The binder covered a patch of strands, loops and short stretches of helix on a pyridoxamine 5'-phosphate oxidase family protein from an Anaerolineae bacterium. This surface mixed exposed hydrophobic side chains with charged groups and glycine-rich backbone.

Target sequence: MTSAPHEPRRTRPDIPKEYGIPDDETDMVERGWVVEQLTSARHYWLITSYPDGRPHTVPSWGSWIDNRLYFSGGDMTRHAKNLLVNPTMIAHLESGDRVVIVYGRAERANDLPPDLLARIEADYAVKYGAGEGAQFALIPEKVLAWTTYPNTPTRFLFD

Starting binder, a 94-residue minibinder: QSPFSSADLASALRSPGTPSEFVEAMAAAVEVLRRARRRGADDDDPDVKQAAAVLDRLQQIFMDMDEDDEDYREVRRQARERLGGDDDFDFLLQ

The two are predicted to dock like this:
Amino acid sequence: MTSAPHEPRRTRPDIPKEYGIPDDETDMVERGWVVEQLTSARHYWLITSYPDGRPHTVPSWGSWIDNRLYFSGGDMTRHAKNLLVNPTMIAHLESGDRVVIVYGRAERANDLPPDLLARIEADYAVKYGAGEGAQFALIPEKVLAWTTYPNTPTRFLFD
Amino acid sequence: QSPFSSADLASALRSPGTPSEFVEAMAAAVEVLRRARRRGADDDDPDVKQAAAVLDRLQQIFMDMDEDDEDYREVRRQARERLGGDDDFDFLLQ
Repeated sequence: MTSAPHEPRRTRPDIPKEYGIPDDETDMVERGWVVEQLTSARHYWLITSYPDGRPHTVPSWGSWIDNRLYFSGGDMTRHAKNLLVNPTMIAHLESGDRVVIVYGRAERANDLPPDLLARIEADYAVKYGAGEGAQFALIPEKVLAWTTYPNTPTRFLFD
Repeated sequence: QSPFSSADLASALRSPGTPSEFVEAMAAAVEVLRRARRRGADDDDPDVKQAAAVLDRLQQIFMDMDEDDEDYREVRRQARERLGGDDDFDFLLQ
């Protein structure tokens, strides 16, 4: 198990300046706050694409561990079928006022190390009363987050 | 002893991959709830919480199926055969 997570680059989002987002880093959302929101959330709204490009969205169970979202999705679900064709996805939290949006790509969560499986199952047991593991992992590429407009909008890039 | 022991419910918590597995998990959770209610258990009972969590997960899976998928139709068909007329189950399929 790695104890040294990859540090994302923390910047302002790429938004036109006339919308009043500051240039400087003052009041940008802290990485620790984003991690706290992602770990404590009970539901994650998943956005995937049908093979023809139409959007699909559904809430799912999940667990944020070591900069990845492990989430549920059996083979019969539409979001799982979508991800097998196009692994590009978004996951976001419930609030439009305290916002966290994760952009990235999904992989199947096969053959995970036993200690990681145990952590996922423990988190699922706490959140949902069920110690089941997840079927997918979202590997983040970008996170957008904010609380108070216009000063807090922040982008994290996982190069 | 009922075939729906704590071990059976734990097995039912795994994500079902087929319509038959889905309906078996649902039937197990419903039977656990039925037994718990007969003994006067409340919502804080561990078996009640676990069964509710299983049913919540199964509902999420079911709502994430397209109505045109053969799995959706087969889950509905098997559920009616196994659990038809059960109020707890009708909620999940409405």

All structures and outcomes here were computed, and none was checked by experiment. Every swap was made in the binder, and each variant was compared with the baseline, the best design up to that point.

## Ser6Phe and Arg39Glu

Neither Ser6, in a loop, nor Arg39, in helix 2, had a steady target contact. When it came to these swaps, predicted binding got better, and the variant became the baseline.

The new side chains made no steady contact either. Elsewhere, binder Ser15 gained contacts with target Ser72 and Gly73, and binder Gln60 hydrogen-bonded to the backbone of target Pro59, while some packing was lost. Any benefit was presumably indirect.

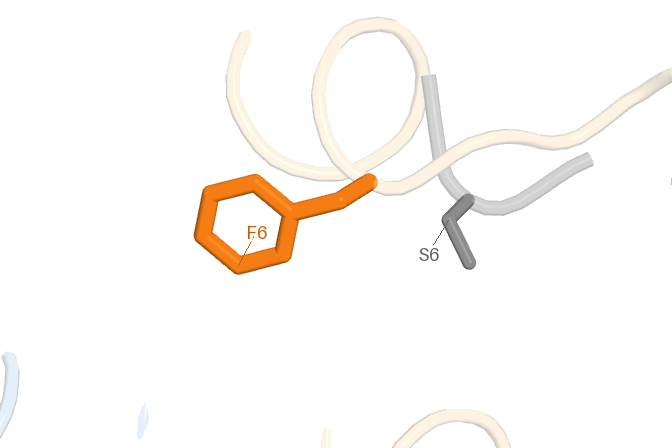
Ser6Phe, with no target residue near enough to draw; in close-ups, old side chains are gray, new ones orange and target residues blue. In every panel, a dashed line is a polar contact in that particular model; the description keeps to bonds found in a majority of the models.

## Ala53Phe and Arg57Phe

In helix 3, Ala53 grazed target Trp61, Tyr128 and Ala130. Arg57 lay against target Trp61, hydrogen-bonded to the Ser72 backbone and formed a salt bridge with Glu132. The variant was expected to bind less tightly than the baseline.

Both rings packed against target Trp61, but the arginine's polar links disappeared, as did the contacts of binder Ser15. The extra packing apparently failed to repay those losses.

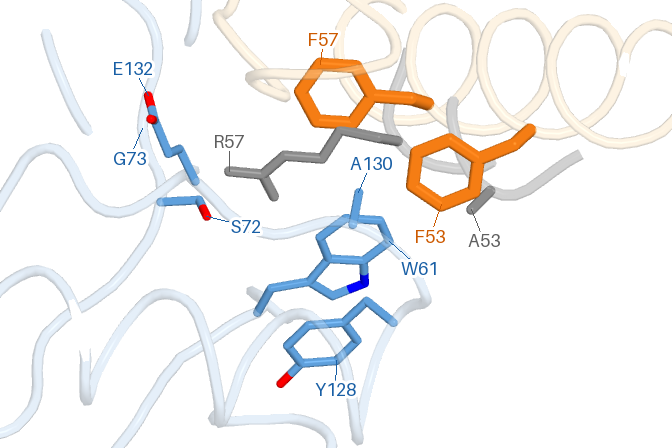
Arg57Phe and Ala53Phe near target Trp61, Ser72, Ala130 and Glu132.

## Pro16Glu and Ile61Val

Loop residue Pro16 brushed the target from Gly73 to Met76, and Ile61 in helix 3 rested on target Gly73 and Thr77. As for this pair, the binder ended up with far worse predicted binding.

No reliable pose emerged. Glutamate may have loosened the loop and brought negative charge near target Asp75, while valine may have been too short.

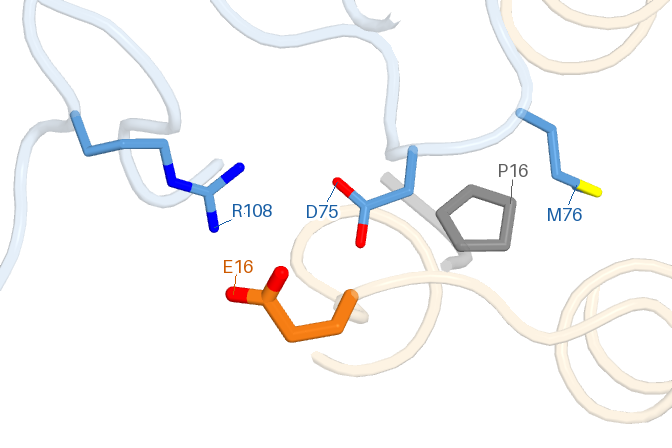
Pro16Glu, laid onto the earlier pose, near target Asp75, Met76 and Arg108.

## Asp66Gly and Asp71Gln

Loop residue Asp66 hydrogen-bonded to target Tyr50 and paired with Arg78. Asp71, in helix 4, touched target Met76 and paired with Lys81. With these swaps, the modelled association seemed to deteriorate sharply.

The binder could not be placed with confidence. Removing carboxylates that faced a positive patch was a likely cause.

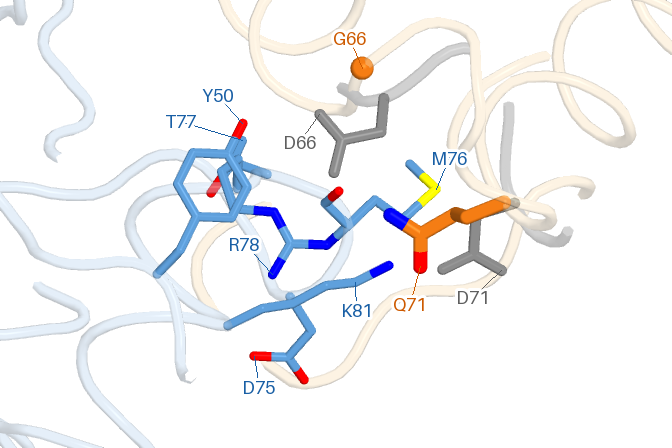
Asp71Gln and Asp66Gly, laid onto the earlier pose, near target Tyr50, Met76, Arg78 and Lys81.

## Met65Phe and Asp69Glu

In the loop after helix 3, Met65 packed against target Met76, and Asp69 formed a salt bridge with target Lys81. When it came to this variant, predicted binding got far worse.

Its pose was uncertain. Glutamate preserved the charge, so suspicion fell more on the rigid ring that replaced a flexible methionine.

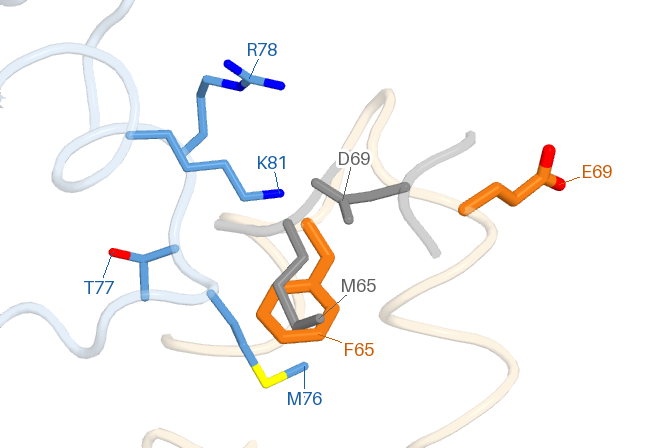
Met65Phe and Asp69Glu near target Met76, Thr77, Arg78 and Lys81.

## Arg14Ile and Phe22Tyr

Loop residue Arg14 formed a salt bridge with target Glu121, while Phe22 in helix 2 leaned on target Met76. The variant was expected to bind far less tightly than the baseline.

No dependable arrangement was found. The lost charge pair, a hydroxyl added to a nonpolar contact, or both could have been responsible.

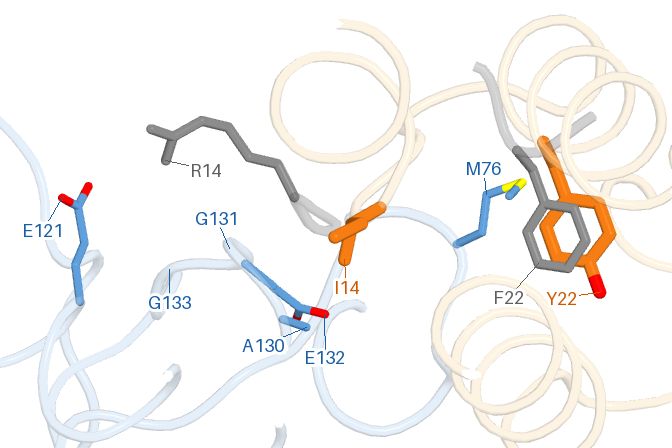
Arg14Ile and Phe22Tyr near target Met76, Glu121 and Glu132.

## Pro19Asp and Asp66Tyr

Pro19, in helix 2, sat against target Met76, and Asp66 engaged target Tyr50 and Arg78. As for these swaps, the binder ended up binding far worse in the prediction.

It found no convincing pose. The swaps put charge beside a hydrophobic side chain and removed it beside an arginine, both plausibly costly.

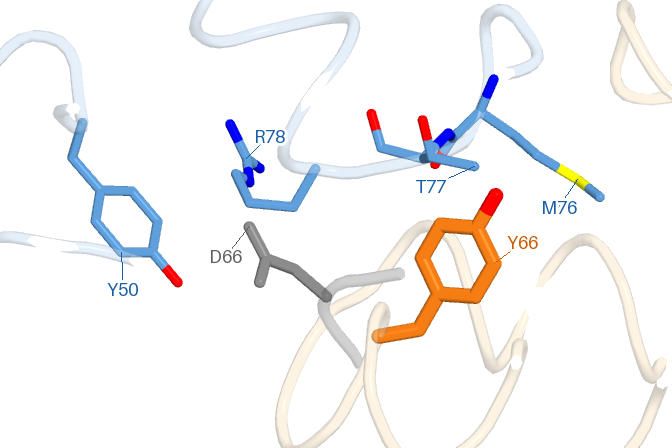
Asp66Tyr near target Tyr50, Met76, Thr77 and Arg78.

## Ser15Thr and Asp66Tyr

Loop residue Ser15 hydrogen-bonded to target Ser72 and Glu132 and lay against Gly73, while Asp66 held target Tyr50 and Arg78. With this pair, the computed association seemed to weaken greatly.

The pose was again unresolved. Threonine's methyl group may have crowded the site, but the recurring loss of Asp66 could have been enough.

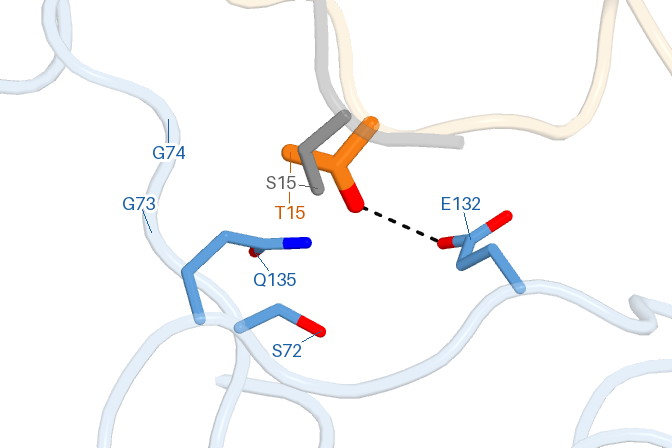
Ser15Thr near target Ser72, Gly73, Glu132 and Gln135.

## Phe22Leu and Asp71Ile

Both Phe22 and Asp71 touched target Met76, and the aspartate also paired with target Lys81. When it came to these replacements, predicted binding fell steeply.

No trustworthy complex formed. Isoleucine could not keep the salt bridge, and leucine may have filled the ring's space poorly.

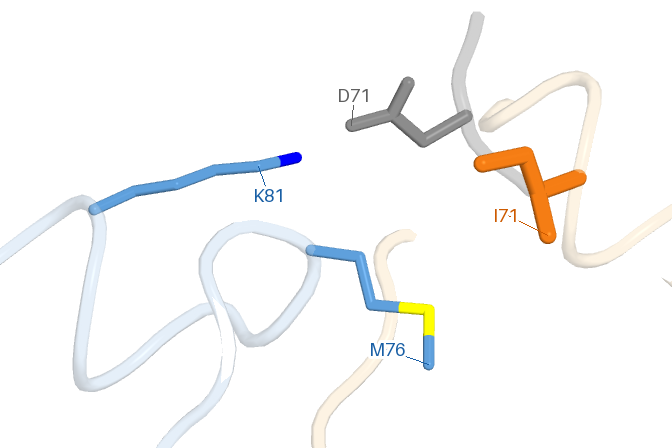
Asp71Ile near target Met76 and Lys81.

## Leu13Ile and Arg57Glu

Leu13, in helix 1, rested on target Ala130, while Arg57 engaged target Trp61, Ser72 and Glu132. The variant was predicted to bind much less tightly than the baseline.

Its placement was unreliable. Charge reversal probably turned attraction to target Glu132 into repulsion, although isoleucine's different branching may have contributed.

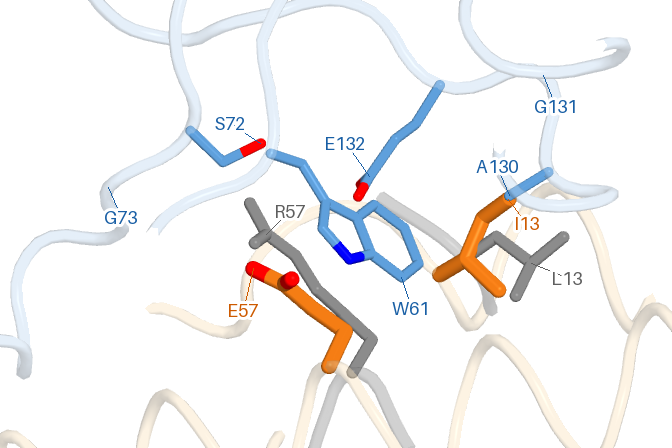
Arg57Glu and Leu13Ile near target Trp61, Ser72, Ala130 and Glu132.

## Leu13Ala and Met65Gln

Leu13 and Met65 made nonpolar contacts with target Ala130 and Met76, respectively. As for these swaps, the binder ended up far worse in modelled binding.

No clear pose remained. One swap shortened a hydrophobic side chain and the other made one polar, so both may have weakened packing.

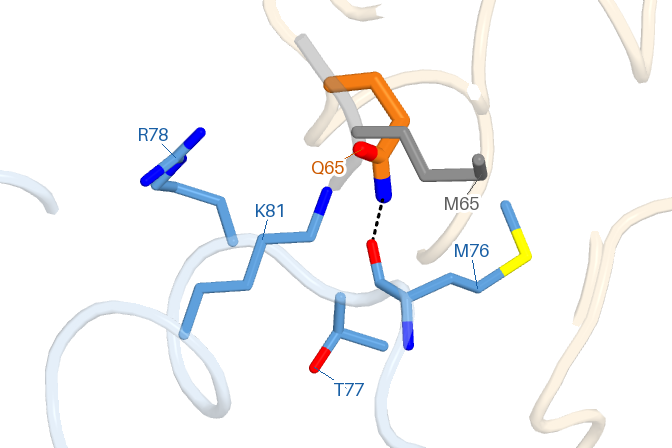
Met65Gln near target Met76, Thr77, Arg78 and Lys81.

## Gln60Met

Gln60, in helix 3, hydrogen-bonded to the backbone of target Pro59. With methionine there, the predicted association seemed to improve, and the swap was carried forward.

Met60 packed against target Pro59 and Trp61. As the only change, it earned the credit: a flexible nonpolar chain apparently suited these rings better than an amide, whose burial requires shedding water.

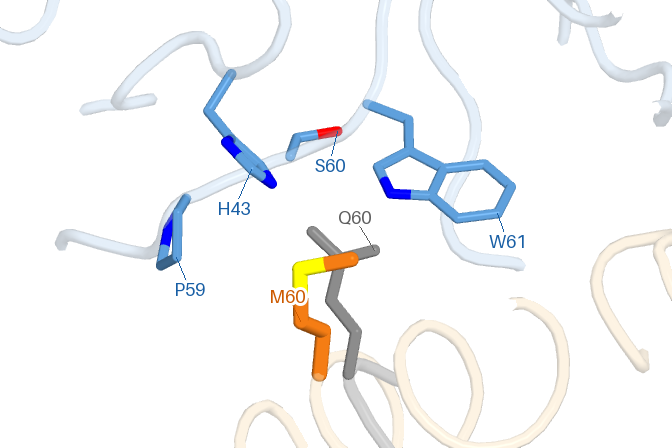
Gln60Met near target His43, Pro59, Ser60 and Trp61.

## Pro3Ser and Phe6Lys

In the N-terminal loop, Pro3 had no steady contact and Phe6 only skimmed target Gly129. When it came to these swaps, predicted binding stayed about where it was, and the baseline was retained.

Neither new residue engaged the target, and binder Ile61 lost its contact with target Gly73. The ring introduced earlier at position 6 therefore looked dispensable.

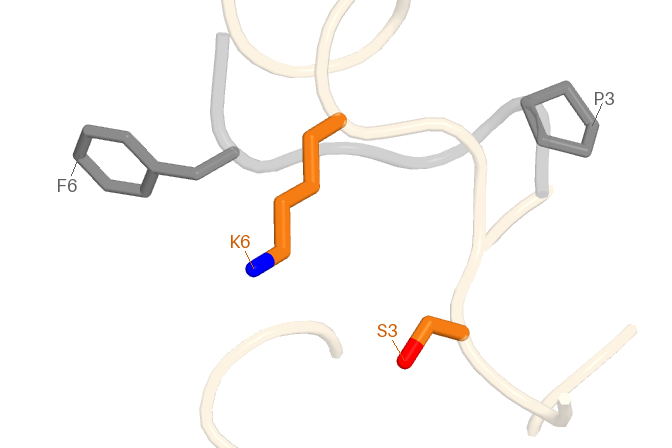
Phe6Lys and Pro3Ser, with the old binder laid onto the new pose and no target residue near enough to draw.

## Asp69Glu

Asp69 formed a salt bridge with target Lys81. The variant was expected to bind about as well as the baseline, which stayed in place.

The longer glutamate reached target Arg78 as well as Lys81, without evident benefit. This tolerance suggested that Met65Phe had caused the earlier setback when the swaps were combined, although the baseline had since changed.

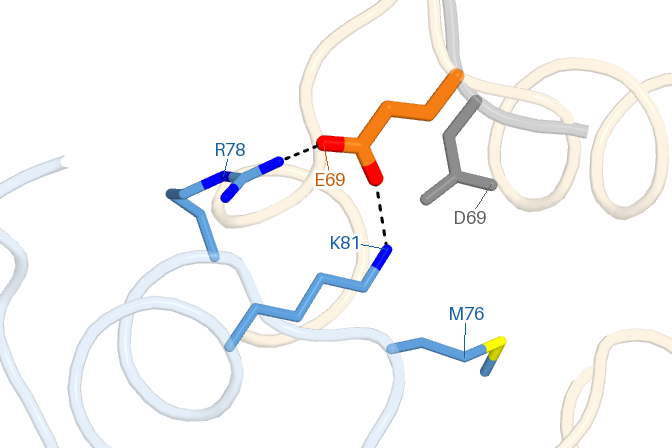
Asp69Glu near target Met76, Arg78 and Lys81.

## Thr18Phe and Gln50Ala

Loop residue Thr18 barely reached target Met76, and Gln50 in helix 3 hydrogen-bonded to the backbone of target Gly129. As for this pair, the binder ended up with better predicted binding, and it became the baseline.

The pose shifted. Phe18 packed against target Met76 while binder Pro19 and Phe22 withdrew, and Ala50 made no steady contact. Binder Ala7 and Leu9 gained backbone hydrogen bonds with target Gly131, though binder Met60 left target Trp61. The new ring, the release of the glutamine's tether, or both may have allowed this fit.

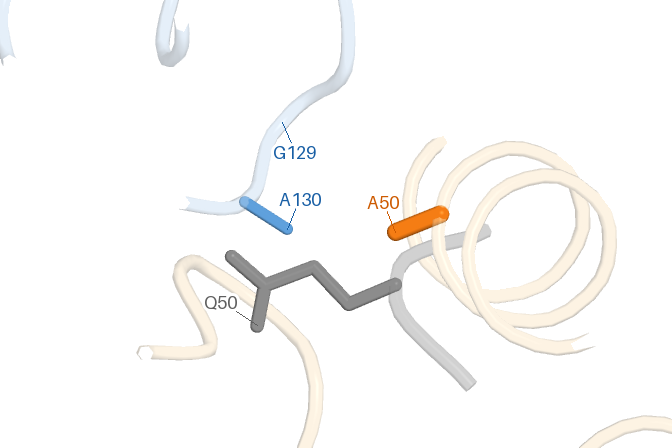
Gln50Ala near target Gly129 and Ala130.

## Ser5Trp and Phe18Met

Ser5, in the N-terminal loop, had no steady contact, whereas Phe18 lay against target Met76. With these swaps, the modelled association seemed to deteriorate.

Trp5 found no partner, and Met18 only grazed target Met76. The pose shifted, returning binder Pro19 and Phe22 to that methionine and breaking the backbone bonds to target Gly131. This suggested that the ring at 18 had supported the preceding pose, though Trp5 may also have interfered.

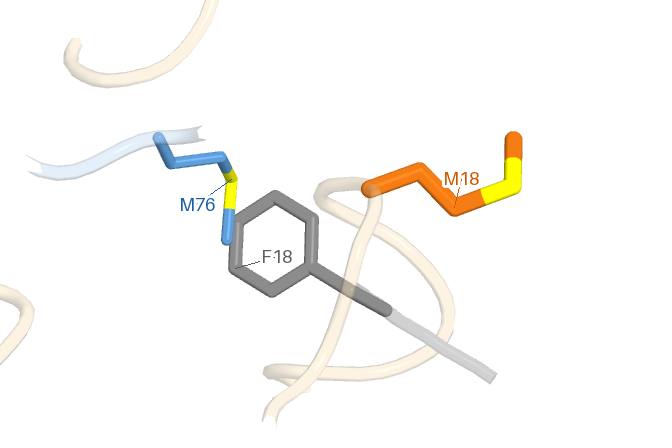
Phe18Met near target Met76.

## Arg57Tyr and Asp66Arg

Arg57 lay against target Trp61 and paired with Glu132, while Asp66 now paired with target Arg78 and Lys81. When it came to these swaps, predicted binding got far worse.

No credible pose survived. Both residues' salt bridges were forfeited, and the new arginine probably faced repulsion from the positive patch.

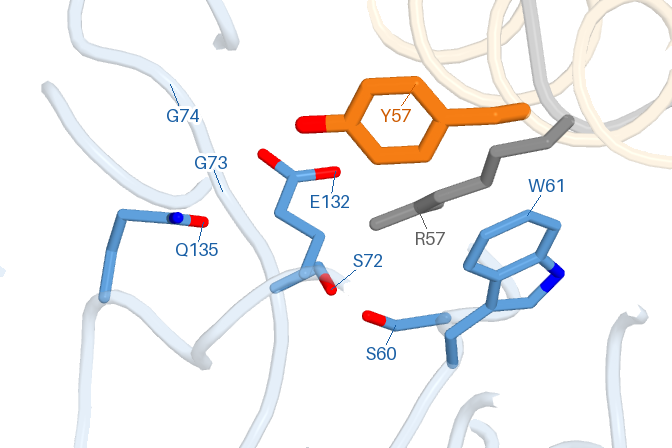
Arg57Tyr near target Trp61, Ser72, Gly73 and Glu132.

## Phe22Ile and Leu92Gly

Neither Phe22 nor Leu92, in the C-terminal loop, had a steady target contact in this baseline. The variant was expected to bind less tightly.

Ile22 reached target Met76, Gly92 stayed clear, and binder Ala53 and Met60 gained packing. These contacts did not explain the decline, which may have arisen within the binder's own fold.

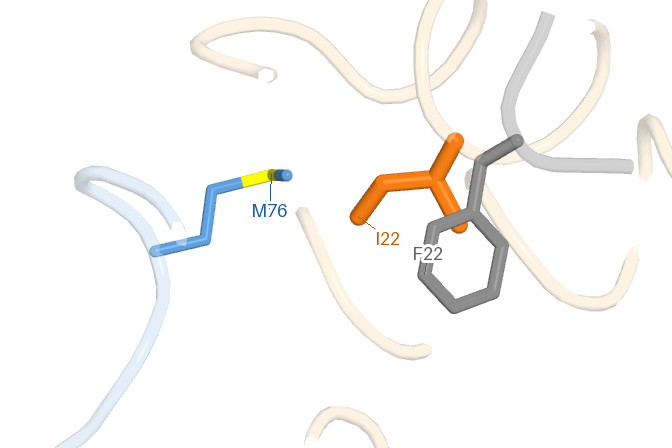
Phe22Ile near target Met76.

## The final design and the target's preferences

The best design carried Ser6Phe, Thr18Phe, Arg39Glu, Gln50Ala and Gln60Met. Its modelled interface was confident, and its predicted binding was far better than that of the start.

Final binder: QSPFSFADLASALRSPGFPSEFVEAMAAAVEVLRRARREGADDDDPDVKAAAAVLDRLQMIFMDMDEDDEDYREVRRQARERLGGDDDFDFLLQ

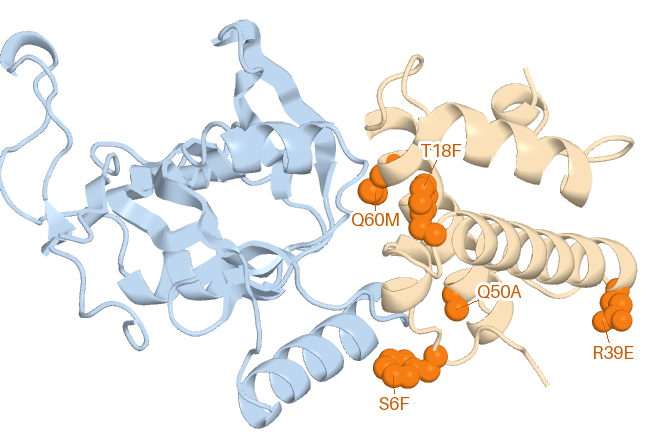
The final complex, with the target pale blue, the binder pale orange and side chains that differ from the start as orange spheres.

The predictions favored nonpolar side chains against the target's exposed hydrophobic groups: binder Phe18 and Met65 on target Met76, and binder Met60 on target Pro59. Binder Leu13 and Ile61 covered target Gly73, while the backbone of binder Ala7 and Leu9 bonded to target Gly131.

They also favored matched charges. Binder Arg57 paired with target Glu132 while lying on Trp61, and binder Asp66 and Asp69 faced the positive patch of target Arg78 and Lys81, with glutamate tolerated at 69. Binder Asp64 hydrogen-bonded to target His56, His79 and the Arg78 backbone; it looked central but was never varied.

Because most swaps came in pairs, the warnings remained inferences. The predictions argued against removing or reversing the charges at binder positions 57, 66 and 71, against a ring or an amide at 65, and against replacing Phe22, even once it had left the interface.